# Reshaping a minibinder against an AbiEi antitoxin

The target was a bacterial transcriptional regulator, the AbiEi antitoxin of a type IV toxin-antitoxin system. The site comprised an exposed strand, a neighbouring helix and the loops around them.

Target sequence, possibly one domain of the protein: MLLEDGTLKKLSQGLYYYPKITAFGDSPPKEDQLVRSFLKDDRFLLTSPNTYNRLGIGTTQLYNKRTVYNHKRHGEFKLGTRIFDFRMKAHFPKQLTPEFLLVDLVNNLDALGEDKQLILKNVLDKAKNMNTKKLIKSISAYGSIKAKKVFEPLL

Starting binder, 74 residues: MEMLAFWDRDGVTITLIDGDIVIEADLGDPSIDAAFAEALRYLTDRRERRVLREMRRLIKREVAEDQRRRRAAQ

In silico complex, binder last:
């Protein structure tokens, strides 16, 4: 009955949501709460390739997926109307930082629809203007082998 | 109040989003019922309580069905 009249929403297999009703209709669930519930774990980093655009280094593409670095699940899952790309990793920060985003961009560059040579040049220019200690820490903790080679001349 | 309930074979999670309350339990008896009873103690509104009881009913049915399917596959 409650599902049939729309009072209670089934977002995916085993996932039920009762929304807050606002003047503009039912509110969508918050993405971090969806992820937390799905993982049964609050240790995750919710991000998106779109966040690279905020580095100001010429990334321009828009992506309709979310990325979830986490310790429990790997693969794509639809939660409500949004697709989440869960990537199981041993190490990721609790929150996004410019230093992490720069390293993460290089880690993932081959999977992006960007001009690799232009972006790598701008990455190195951006790195020169970052806090050196924070950047070295992020490269060491989160950089792939490829990313570490990219940043090696600056260290 | 926004409410979210999720289950998989590792357990059930109930989130009362406006209150930042997260309740977790395994799938064994009486853990599901105890989790929803705990969640119900945070609610005074009759509509919200009815919704939460319906979530419990749906999840218990799905868990029981999943357990039957696993036994049939053994």
């Amino acid at each position: 009955m409650l599902l049939e009249d729309g009072t209670l929403k089934k977002l995916s297999q085993g996932l039920y949501y009762y929304p807050k009703i606002t003047a503009f209709g039912d509110s969508p669930p918050k993405e971090d709460q969806l992820v937390r519930s799905f993982l049964k774990d609050d240790r995750f980093l919710l991000t998106s390739p779109n966040t690279y655009n905020r580095l100001g280094i010429g990334t321009t593409q828009l992506y309709n997926k979310r990325t979830v670095y986490n310790h429990k699940r790997h693969g794509e899952f639809k939660l409500g109307t949004r697709i989440f790309d869960f990537r199981m990793k041993a190490h990721f920060p609790k929150q996004l930082t410019p230093e992490f985003l720069l390293v993460d961009l290089v880690n993932n560059l081959d999977a992006l629809g960007e001009d690799k040579q232009l972006i790598l040049k701008n990455v190195l220019d951006k790195a020169k203007n970052m806090n050196t200690k924070k950047l070295i820490k992020s490269i060491s903790a989160y950089g792939s082998i490829k990313a570490k080679k990219v940043f090696e001349p600056l260290l | 109040m926004e409410m979210l309930a999720f289950w998989d074979r590792d357990g059930v999670t109930i989130t009362l989003i406006d209150g930042d309350i997260v309740i977790e339990a395994d799938l064994g008896d009486p853990s599901i019922d105890a989790a929803f009873a705990e969640a119900l103690r945070y609610l005074t509104d009759r509509r919200e309580r009815r919704v939460l009881r319906e979530m419990r009913r749906l999840i218990k049915r799905e868990v029981a069905e999943d357990q039957r399917r696993r036994r049939a596959a053994q």

The structures and outcomes described here were all computed, not measured, and rest on assessing the predicted interface.

At the start, the binder's first strand paired with the target's backbone from Gly14 to Tyr18. Its other strands faced the target helix spanning Gln33 to Phe38, while its second helix lay over the target's Tyr16 and Tyr18. Each round made one or more swaps in the template, meaning the best design so far.

## The first strand and second helix

Round 1 changed phenylalanine 6 to leucine, aspartate 10 to threonine, isoleucine 59 to histidine and glutamate 62 to leucine. According to the model, binding fell sharply, and the template stayed. The binder's Phe6 had rested against the target's Gly14, Leu15 and Phe38. Its Ile59 and Glu62 had touched the target's Tyr16, with Glu62 also forming a salt bridge to Lys10, while Asp10 was peripheral. The variant had no reliable pose, so no single swap could be blamed.

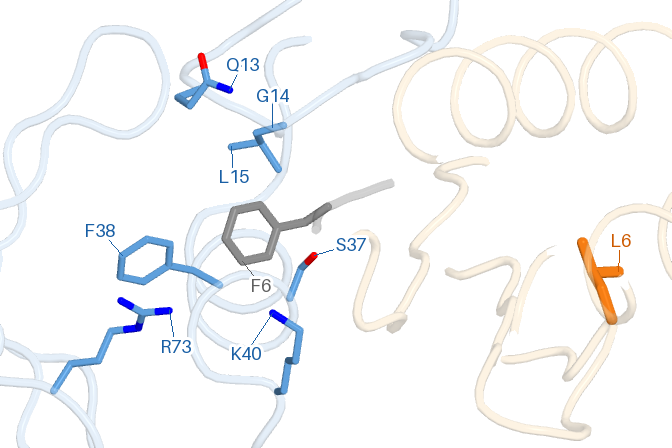
Phenylalanine 6 to leucine, overlaid on the earlier pose near the target's Gly14, Leu15 and Phe38, with the old side chain gray, the new one orange and target residues blue. Here and below, any dashes link polar atoms that lie close in one sampled model; the text counts only contacts that most of the models share.

Round 2 swapped leucine 58 to tyrosine, on the binder's second helix. The predicted trend in binding was flat, and the swap was not kept. The ring preserved leucine's contacts with the target's Leu3 and Tyr16 and also reached Leu8. There seemed to be room for a larger side chain, but little reward for supplying one.

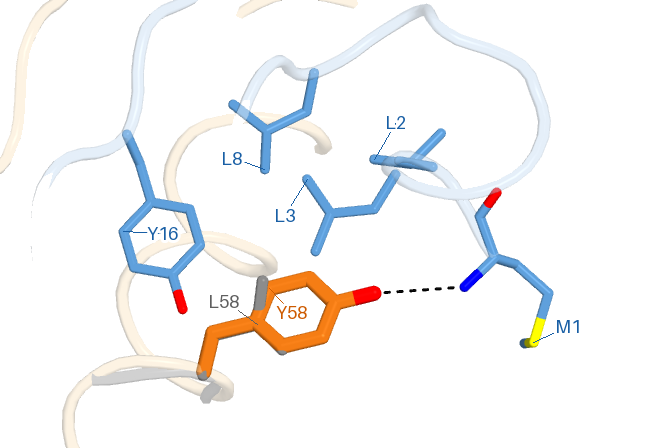
Leucine 58 to tyrosine, beside the target's Leu3, Leu8 and Tyr16.

Round 3 changed only phenylalanine 6 to glutamate. Were the binder to take this on, the expected result would be a large loss of binding, so Phe6 stayed. The model could not place the variant with confidence. A carboxylate gives up favorable interactions with water when buried, and the target's Leu15 and Phe38 probably offered nothing in return.

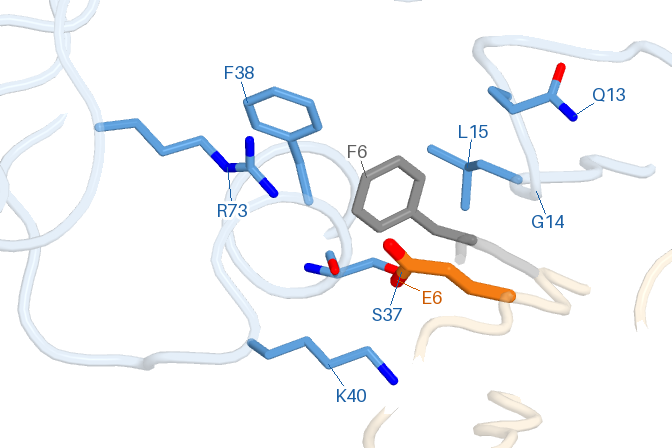
Phenylalanine 6 to glutamate, near the target's Gly14, Leu15 and Phe38.

Round 4 combined phenylalanine 6 to alanine, aspartate 8 to lysine, aspartate 10 to glycine and glutamate 62 to aspartate. Swapped into the template, these severely impaired predicted binding and were dropped. Again there was no dependable pose. Alanine removed the aromatic ring, lysine put a positive charge where the binder's Asp8 had paired with the target's Lys40 and Arg73, and position 62 lost reach. Any of these could have contributed.

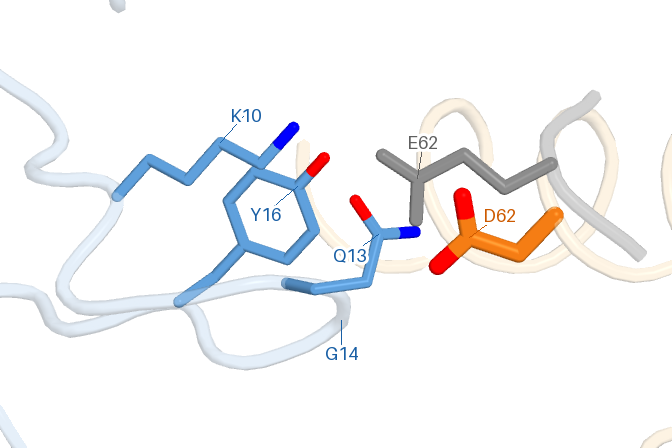
Glutamate 62 to aspartate, overlaid on the earlier pose by the target's Lys10, Gln13, Gly14 and Tyr16.

## The edges of the interface and the helix face

Round 5 changed isoleucine 17 to leucine, aspartate 20 to glutamate, arginine 50 to glutamate and leucine 58 to glutamine. The variant's modelled engagement with the target remained steady, and the template was retained. The binder's Gln58 still lay against the target's Leu3 and Tyr16, another sign that this position was tolerant. Position 17 lost its contact with the target's Gln33, though the binder's Asp18 gained a backbone hydrogen bond there. Positions 20 and 50 made little contact before or after.

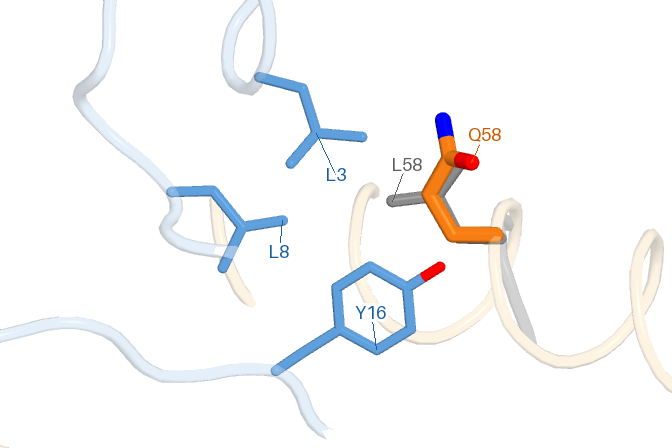
Leucine 58 to glutamine, next to the target's Leu3, Leu8 and Tyr16.

Round 6 swapped threonine 13 to asparagine and glutamate 48 to aspartate. This variant showed better predicted binding and became the template. On the binder's second strand, Thr13 had simply rested on the target's Ser37. Asn13 kept that contact, hydrogen-bonded to the Ser37 backbone and reached Lys40, which plausibly suited an amide at the polar end of a helix. Position 48 only grazed the target's Tyr18 in either form. The contacts pointed toward Asn13, but the swaps were never separated.

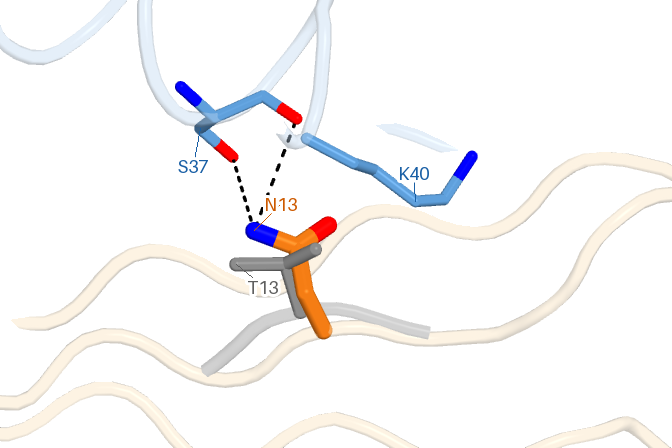
Threonine 13 to asparagine, alongside the target's Ser37 and Lys40.

Round 7 changed methionine 55 to aspartate, on the binder's second helix. The model indicated a steep decrease in binding, and methionine was kept. Its flexible, nonpolar side chain had fitted against the target's Leu8, Tyr16, Tyr17 and Tyr18. The variant gave no trustworthy pose, probably because a short, charged group was poorly suited to that hydrophobic surface.

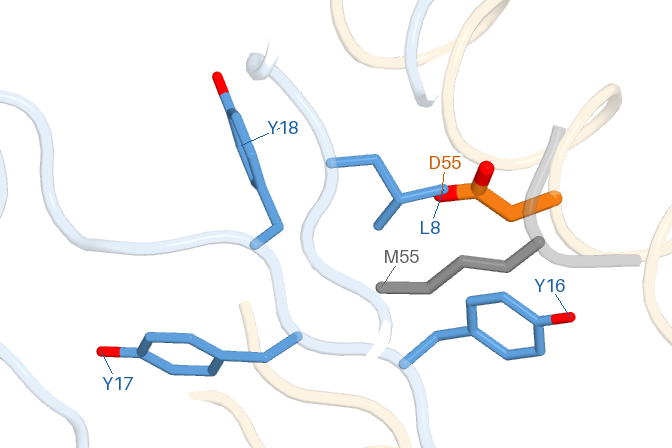
Methionine 55 to aspartate, overlaid on the earlier pose among the target's Leu8, Tyr16, Tyr17 and Tyr18.

Round 8 swapped glycine 28 to alanine, in a binder loop. Here the computed direction of binding was upward, and the variant became the template. Neither residue touched the target consistently, so direct contact did not explain the gain. Elsewhere, the binder's Gly11 gained a backbone hydrogen bond to the target's Lys40, Glu24 paired with Arg36 and Val51 met Leu8, while Asn13 lost its bond to the Ser37 backbone. Alanine may have stiffened the loop and shifted the fit.

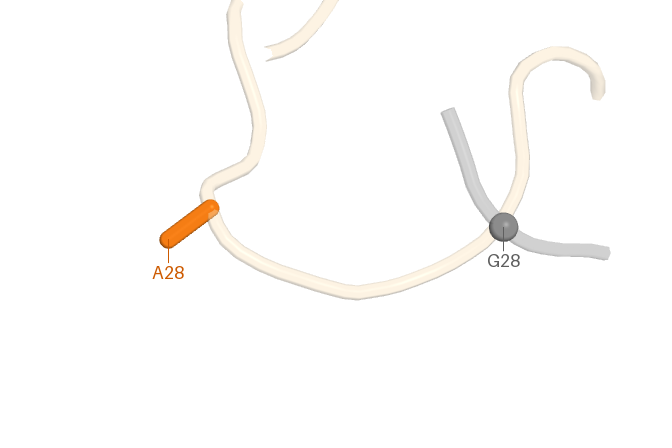
Glycine 28 to alanine, with the old binder overlaid on the new pose and no target residue near enough to draw.

## Along the paired strand

Round 9 changed alanine 5 to tryptophan. Adopting it would be expected to cost binding, so it was left out. The binder's Trp5 kept the backbone hydrogen bonding to the target's Tyr16 and added packing against Leu8, Tyr16 and Tyr18. However, the binder's Val51 and Glu54 lost the target's Leu8, and Met55 lost Tyr17. The bulky ring seemed to compete with the binder's own helix for the same surface.

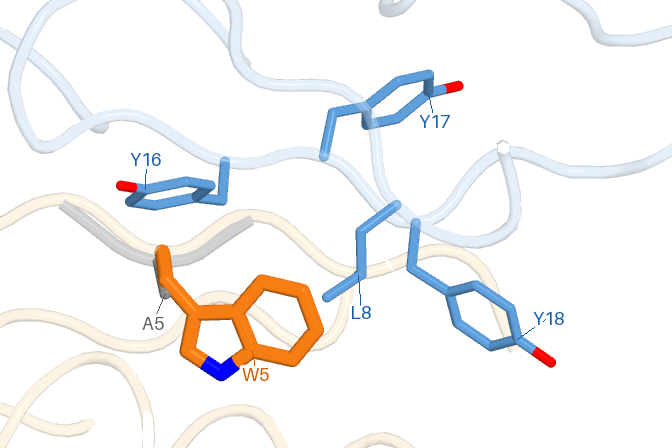
Alanine 5 to tryptophan, against the target's Leu8, Tyr16 and Tyr18.

Round 10 swapped leucine 4 to asparagine. Placed in the template, this greatly weakened predicted binding and was discarded. The binder's Leu4 had sat between the target's strand and helix, touching Tyr17, Gln33, Leu34 and Ser37. Asparagine kept Tyr17 and hydrogen-bonded to Ser37, but no longer packed against the helix. The new bond apparently could not repay the lost hydrophobic burial.

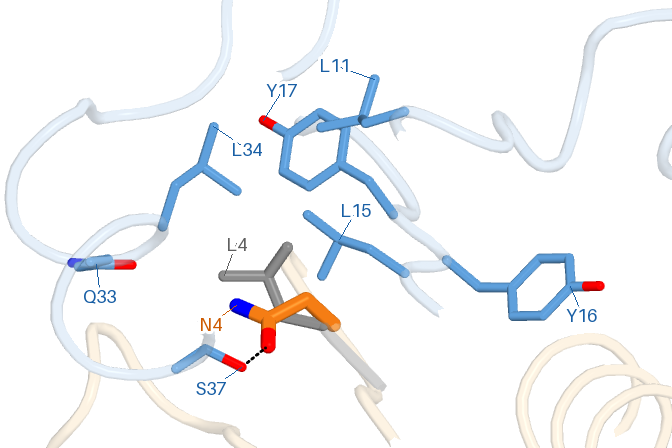
Leucine 4 to asparagine, between the target's Tyr17, Gln33, Leu34 and Ser37.

Round 11 changed methionine 1 to isoleucine. Engagement with the target was predicted to hold level, and the template was unchanged. Either residue merely brushed the target's Tyr18, as might be expected at an exposed chain end.

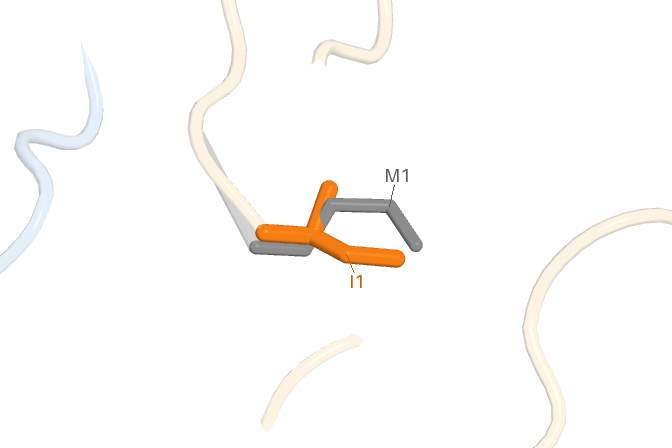
Methionine 1 to isoleucine, with no target residue close enough to be shown.

## Around the target's Tyr16 and Lys40

Round 12 paired asparagine 13 to serine with methionine 55 to tyrosine. The variant showed poorer binding in the model and was set aside. The binder's Ser13 still touched the target's Lys40 but lacked the hydrogen bond Asn13 had been making to Ser37. Tyr55 kept the target's Leu8 and Tyr16 and bonded to the Tyr18 backbone, yet stopped packing on Tyr17 and Tyr18. The binder's Val51 and Glu54 also came off Leu8. A rigid ring may have fitted less well than methionine, though either swap could have caused the loss.

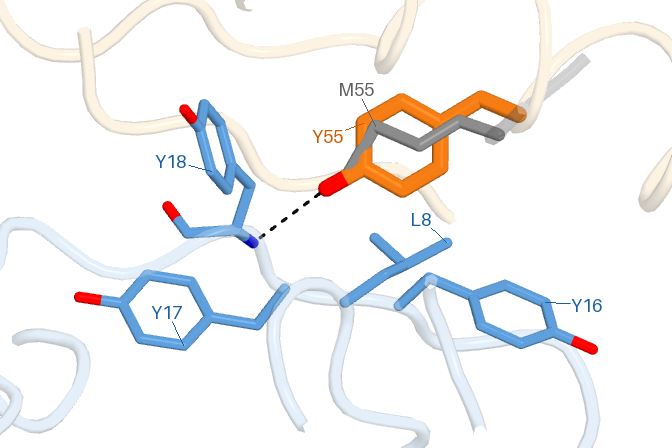
Methionine 55 to tyrosine, by the target's Leu8, Tyr16, Tyr17 and Tyr18.

Round 13 changed aspartate 8 to asparagine, asparagine 13 to glutamate, isoleucine 59 to leucine and glutamate 62 to aspartate. By the model's account, binding dropped a long way, and none was kept. The binder's Asn8 lost the salt bridges to the target's Lys40 and Arg73, and Leu59 hardly reached Tyr16. The shorter Asp62 held on to the target's Tyr16 but lost Lys10, Gln13 and Gly14. Glu13 gained a salt bridge to the target's Arg36, which did not rescue the combination.

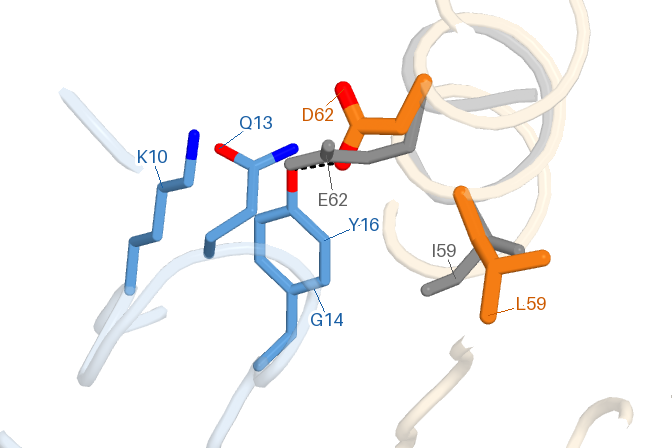
Glutamate 62 to aspartate and isoleucine 59 to leucine, near the target's Lys10, Gln13, Gly14 and Tyr16.

Round 14 made aspartate 8 to asparagine alone. The predicted direction of binding was downward, so Asp8 stayed. A hydrogen bond to the target's Lys40 replaced the salt bridges to Lys40 and Arg73. Since the two side chains are similar in shape, the negative charge was probably what mattered. The loss was smaller than in round 13, suggesting that the other swaps there had added to the damage.

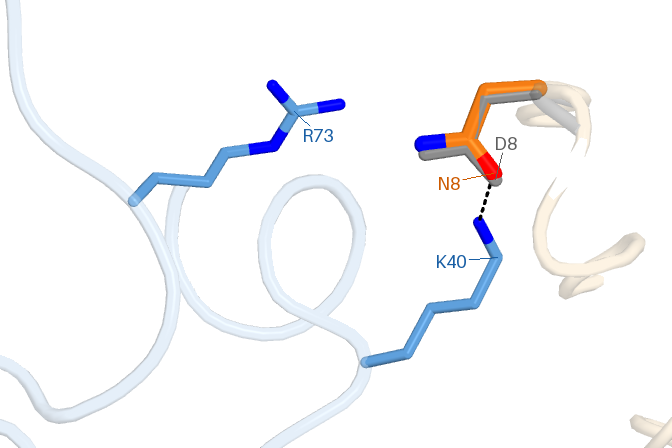
Aspartate 8 to asparagine, facing the target's Lys40 and Arg73.

## The outer strands and the ends of the pairing

Round 15 changed threonine 15 to serine, aspartate 20 to asparagine, glutamate 24 to arginine and glutamate 62 to tyrosine. Taking these on was predicted to improve binding, and all four entered the template. On the binder's third strand, Glu24 had paired with the target's Arg36. Arg24 now had that like charge nearby, but reached the target's Lys40 and Asp41 and formed a salt bridge with Asp42. Ser15 loosened its contact with the target's Gln33, and position 20 remained clear of the target.

Tyr62 gave up all of glutamate's contacts with the target's Lys10, Gln13, Gly14 and Tyr16, so these were dispensable in this combination. Meanwhile, the binder's Leu4 picked up the target's Leu15, and Trp7 settled on Tyr16. Those shifts or the Asp42 bridge might account for the gain, but no swap was isolated.

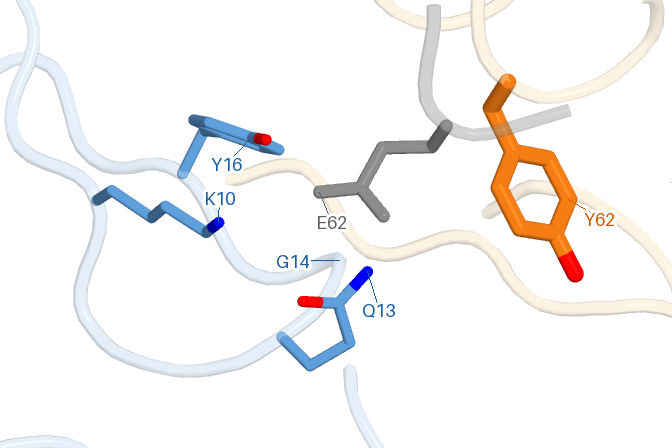
Glutamate 62 to tyrosine, shown with the target's Lys10, Gln13, Gly14 and Tyr16.

Round 16 combined glutamate 2 to glutamine, alanine 5 to leucine, valine 22 to leucine and arginine 24 to glutamine. In the template, these markedly impaired modelled binding and were not carried forward. The binder's Gln2 kept a hydrogen bond to the target's Tyr17 but stopped packing on Tyr17 and Pro19. Leu22 lost the target's Arg36, and Gln24 lost Asp41 and Asp42. Leu5 added contact with the target's Tyr16, while neighbouring Leu4 came away from Leu15 and Ser37. That echoed the possible crowding in round 9, although the blame could not be apportioned.

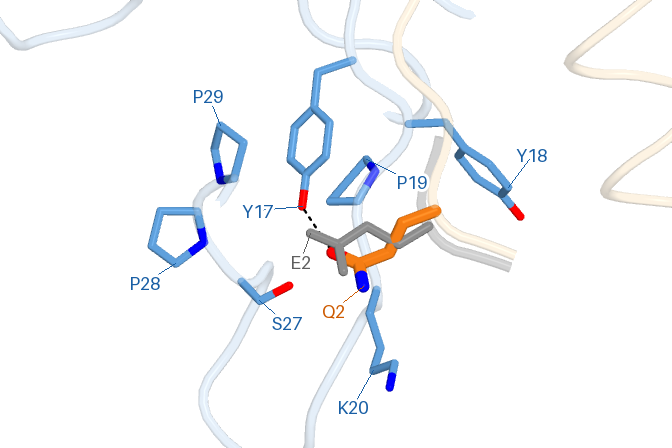
Glutamate 2 to glutamine, beside the target's Tyr17, Pro19 and Lys20.

Round 17 swapped tryptophan 7 to leucine. The variant's predicted engagement faded drastically, and tryptophan stayed. The binder's Trp7 had made a backbone hydrogen bond with the target's Gly14 and packed against Tyr16. Leucine could in principle make the same backbone bond, yet no convincing pose emerged. The large ring probably mattered, either for covering Tyr16 or for supporting the binder's own fold.

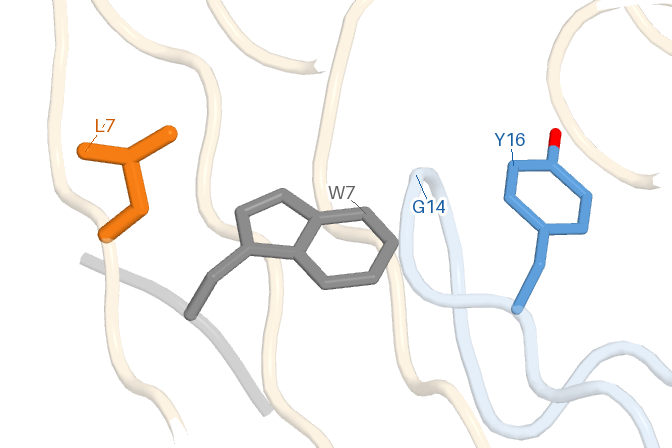
Tryptophan 7 to leucine, near the target's Gly14 and Tyr16.

## What this target wants from a binder

The best design came from round 15, with a confidently modelled interface and far better predicted binding than the start. It carried Asn13 and Asp48 from round 6, Ala28 from round 8, and Ser15, Asn20, Arg24 and Tyr62 from round 15.

Final binder: MEMLAFWDRDGVNISLIDGNIVIRADLADPSIDAAFAEALRYLTDRRDRRVLREMRRLIKRYVAEDQRRRRAAQ

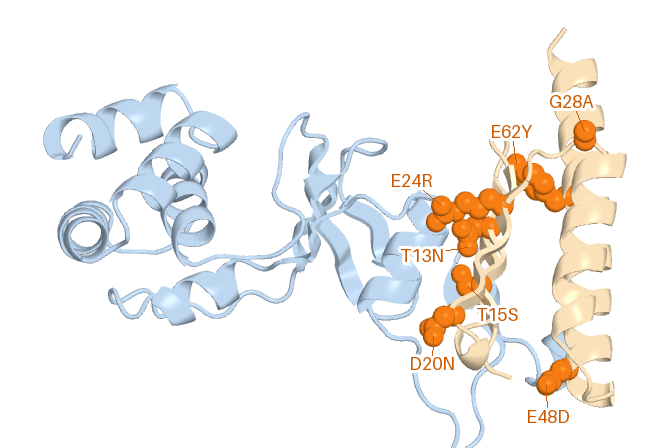
The whole final complex, with the target pale blue, the binder pale orange and side chains that differ from the start as orange spheres.

Above all, the predictions favored keeping the binder's first strand paired with the target's Gly14, Tyr16 and Tyr18. Along it, they favored hydrophobic Leu4 between the target's strand and helix, small Ala5, aromatic Phe6 against Leu15 and Phe38, large Trp7 by Tyr16, and negative Asp8 facing Lys40 and Arg73. On the binder's helix, they favored flexible, nonpolar Met55 by the target's Leu8.

With less certainty, since the swaps came in groups, they favored an amide at binder position 13 near the target's Ser37 and a long positive side chain at 24 reaching Asp42. Alanine at 28 helped without steady contact. Binder positions 1 and 58 tolerated the changes tried, and 62 did not need its glutamate in the final combination.

The predictions argued against polar or charged replacements at binder positions 4, 6 and 55, bulk at 5, shrinking 7 and neutralizing 8. Added contacts were no guarantee of a gain, particularly when they displaced packing the binder already had.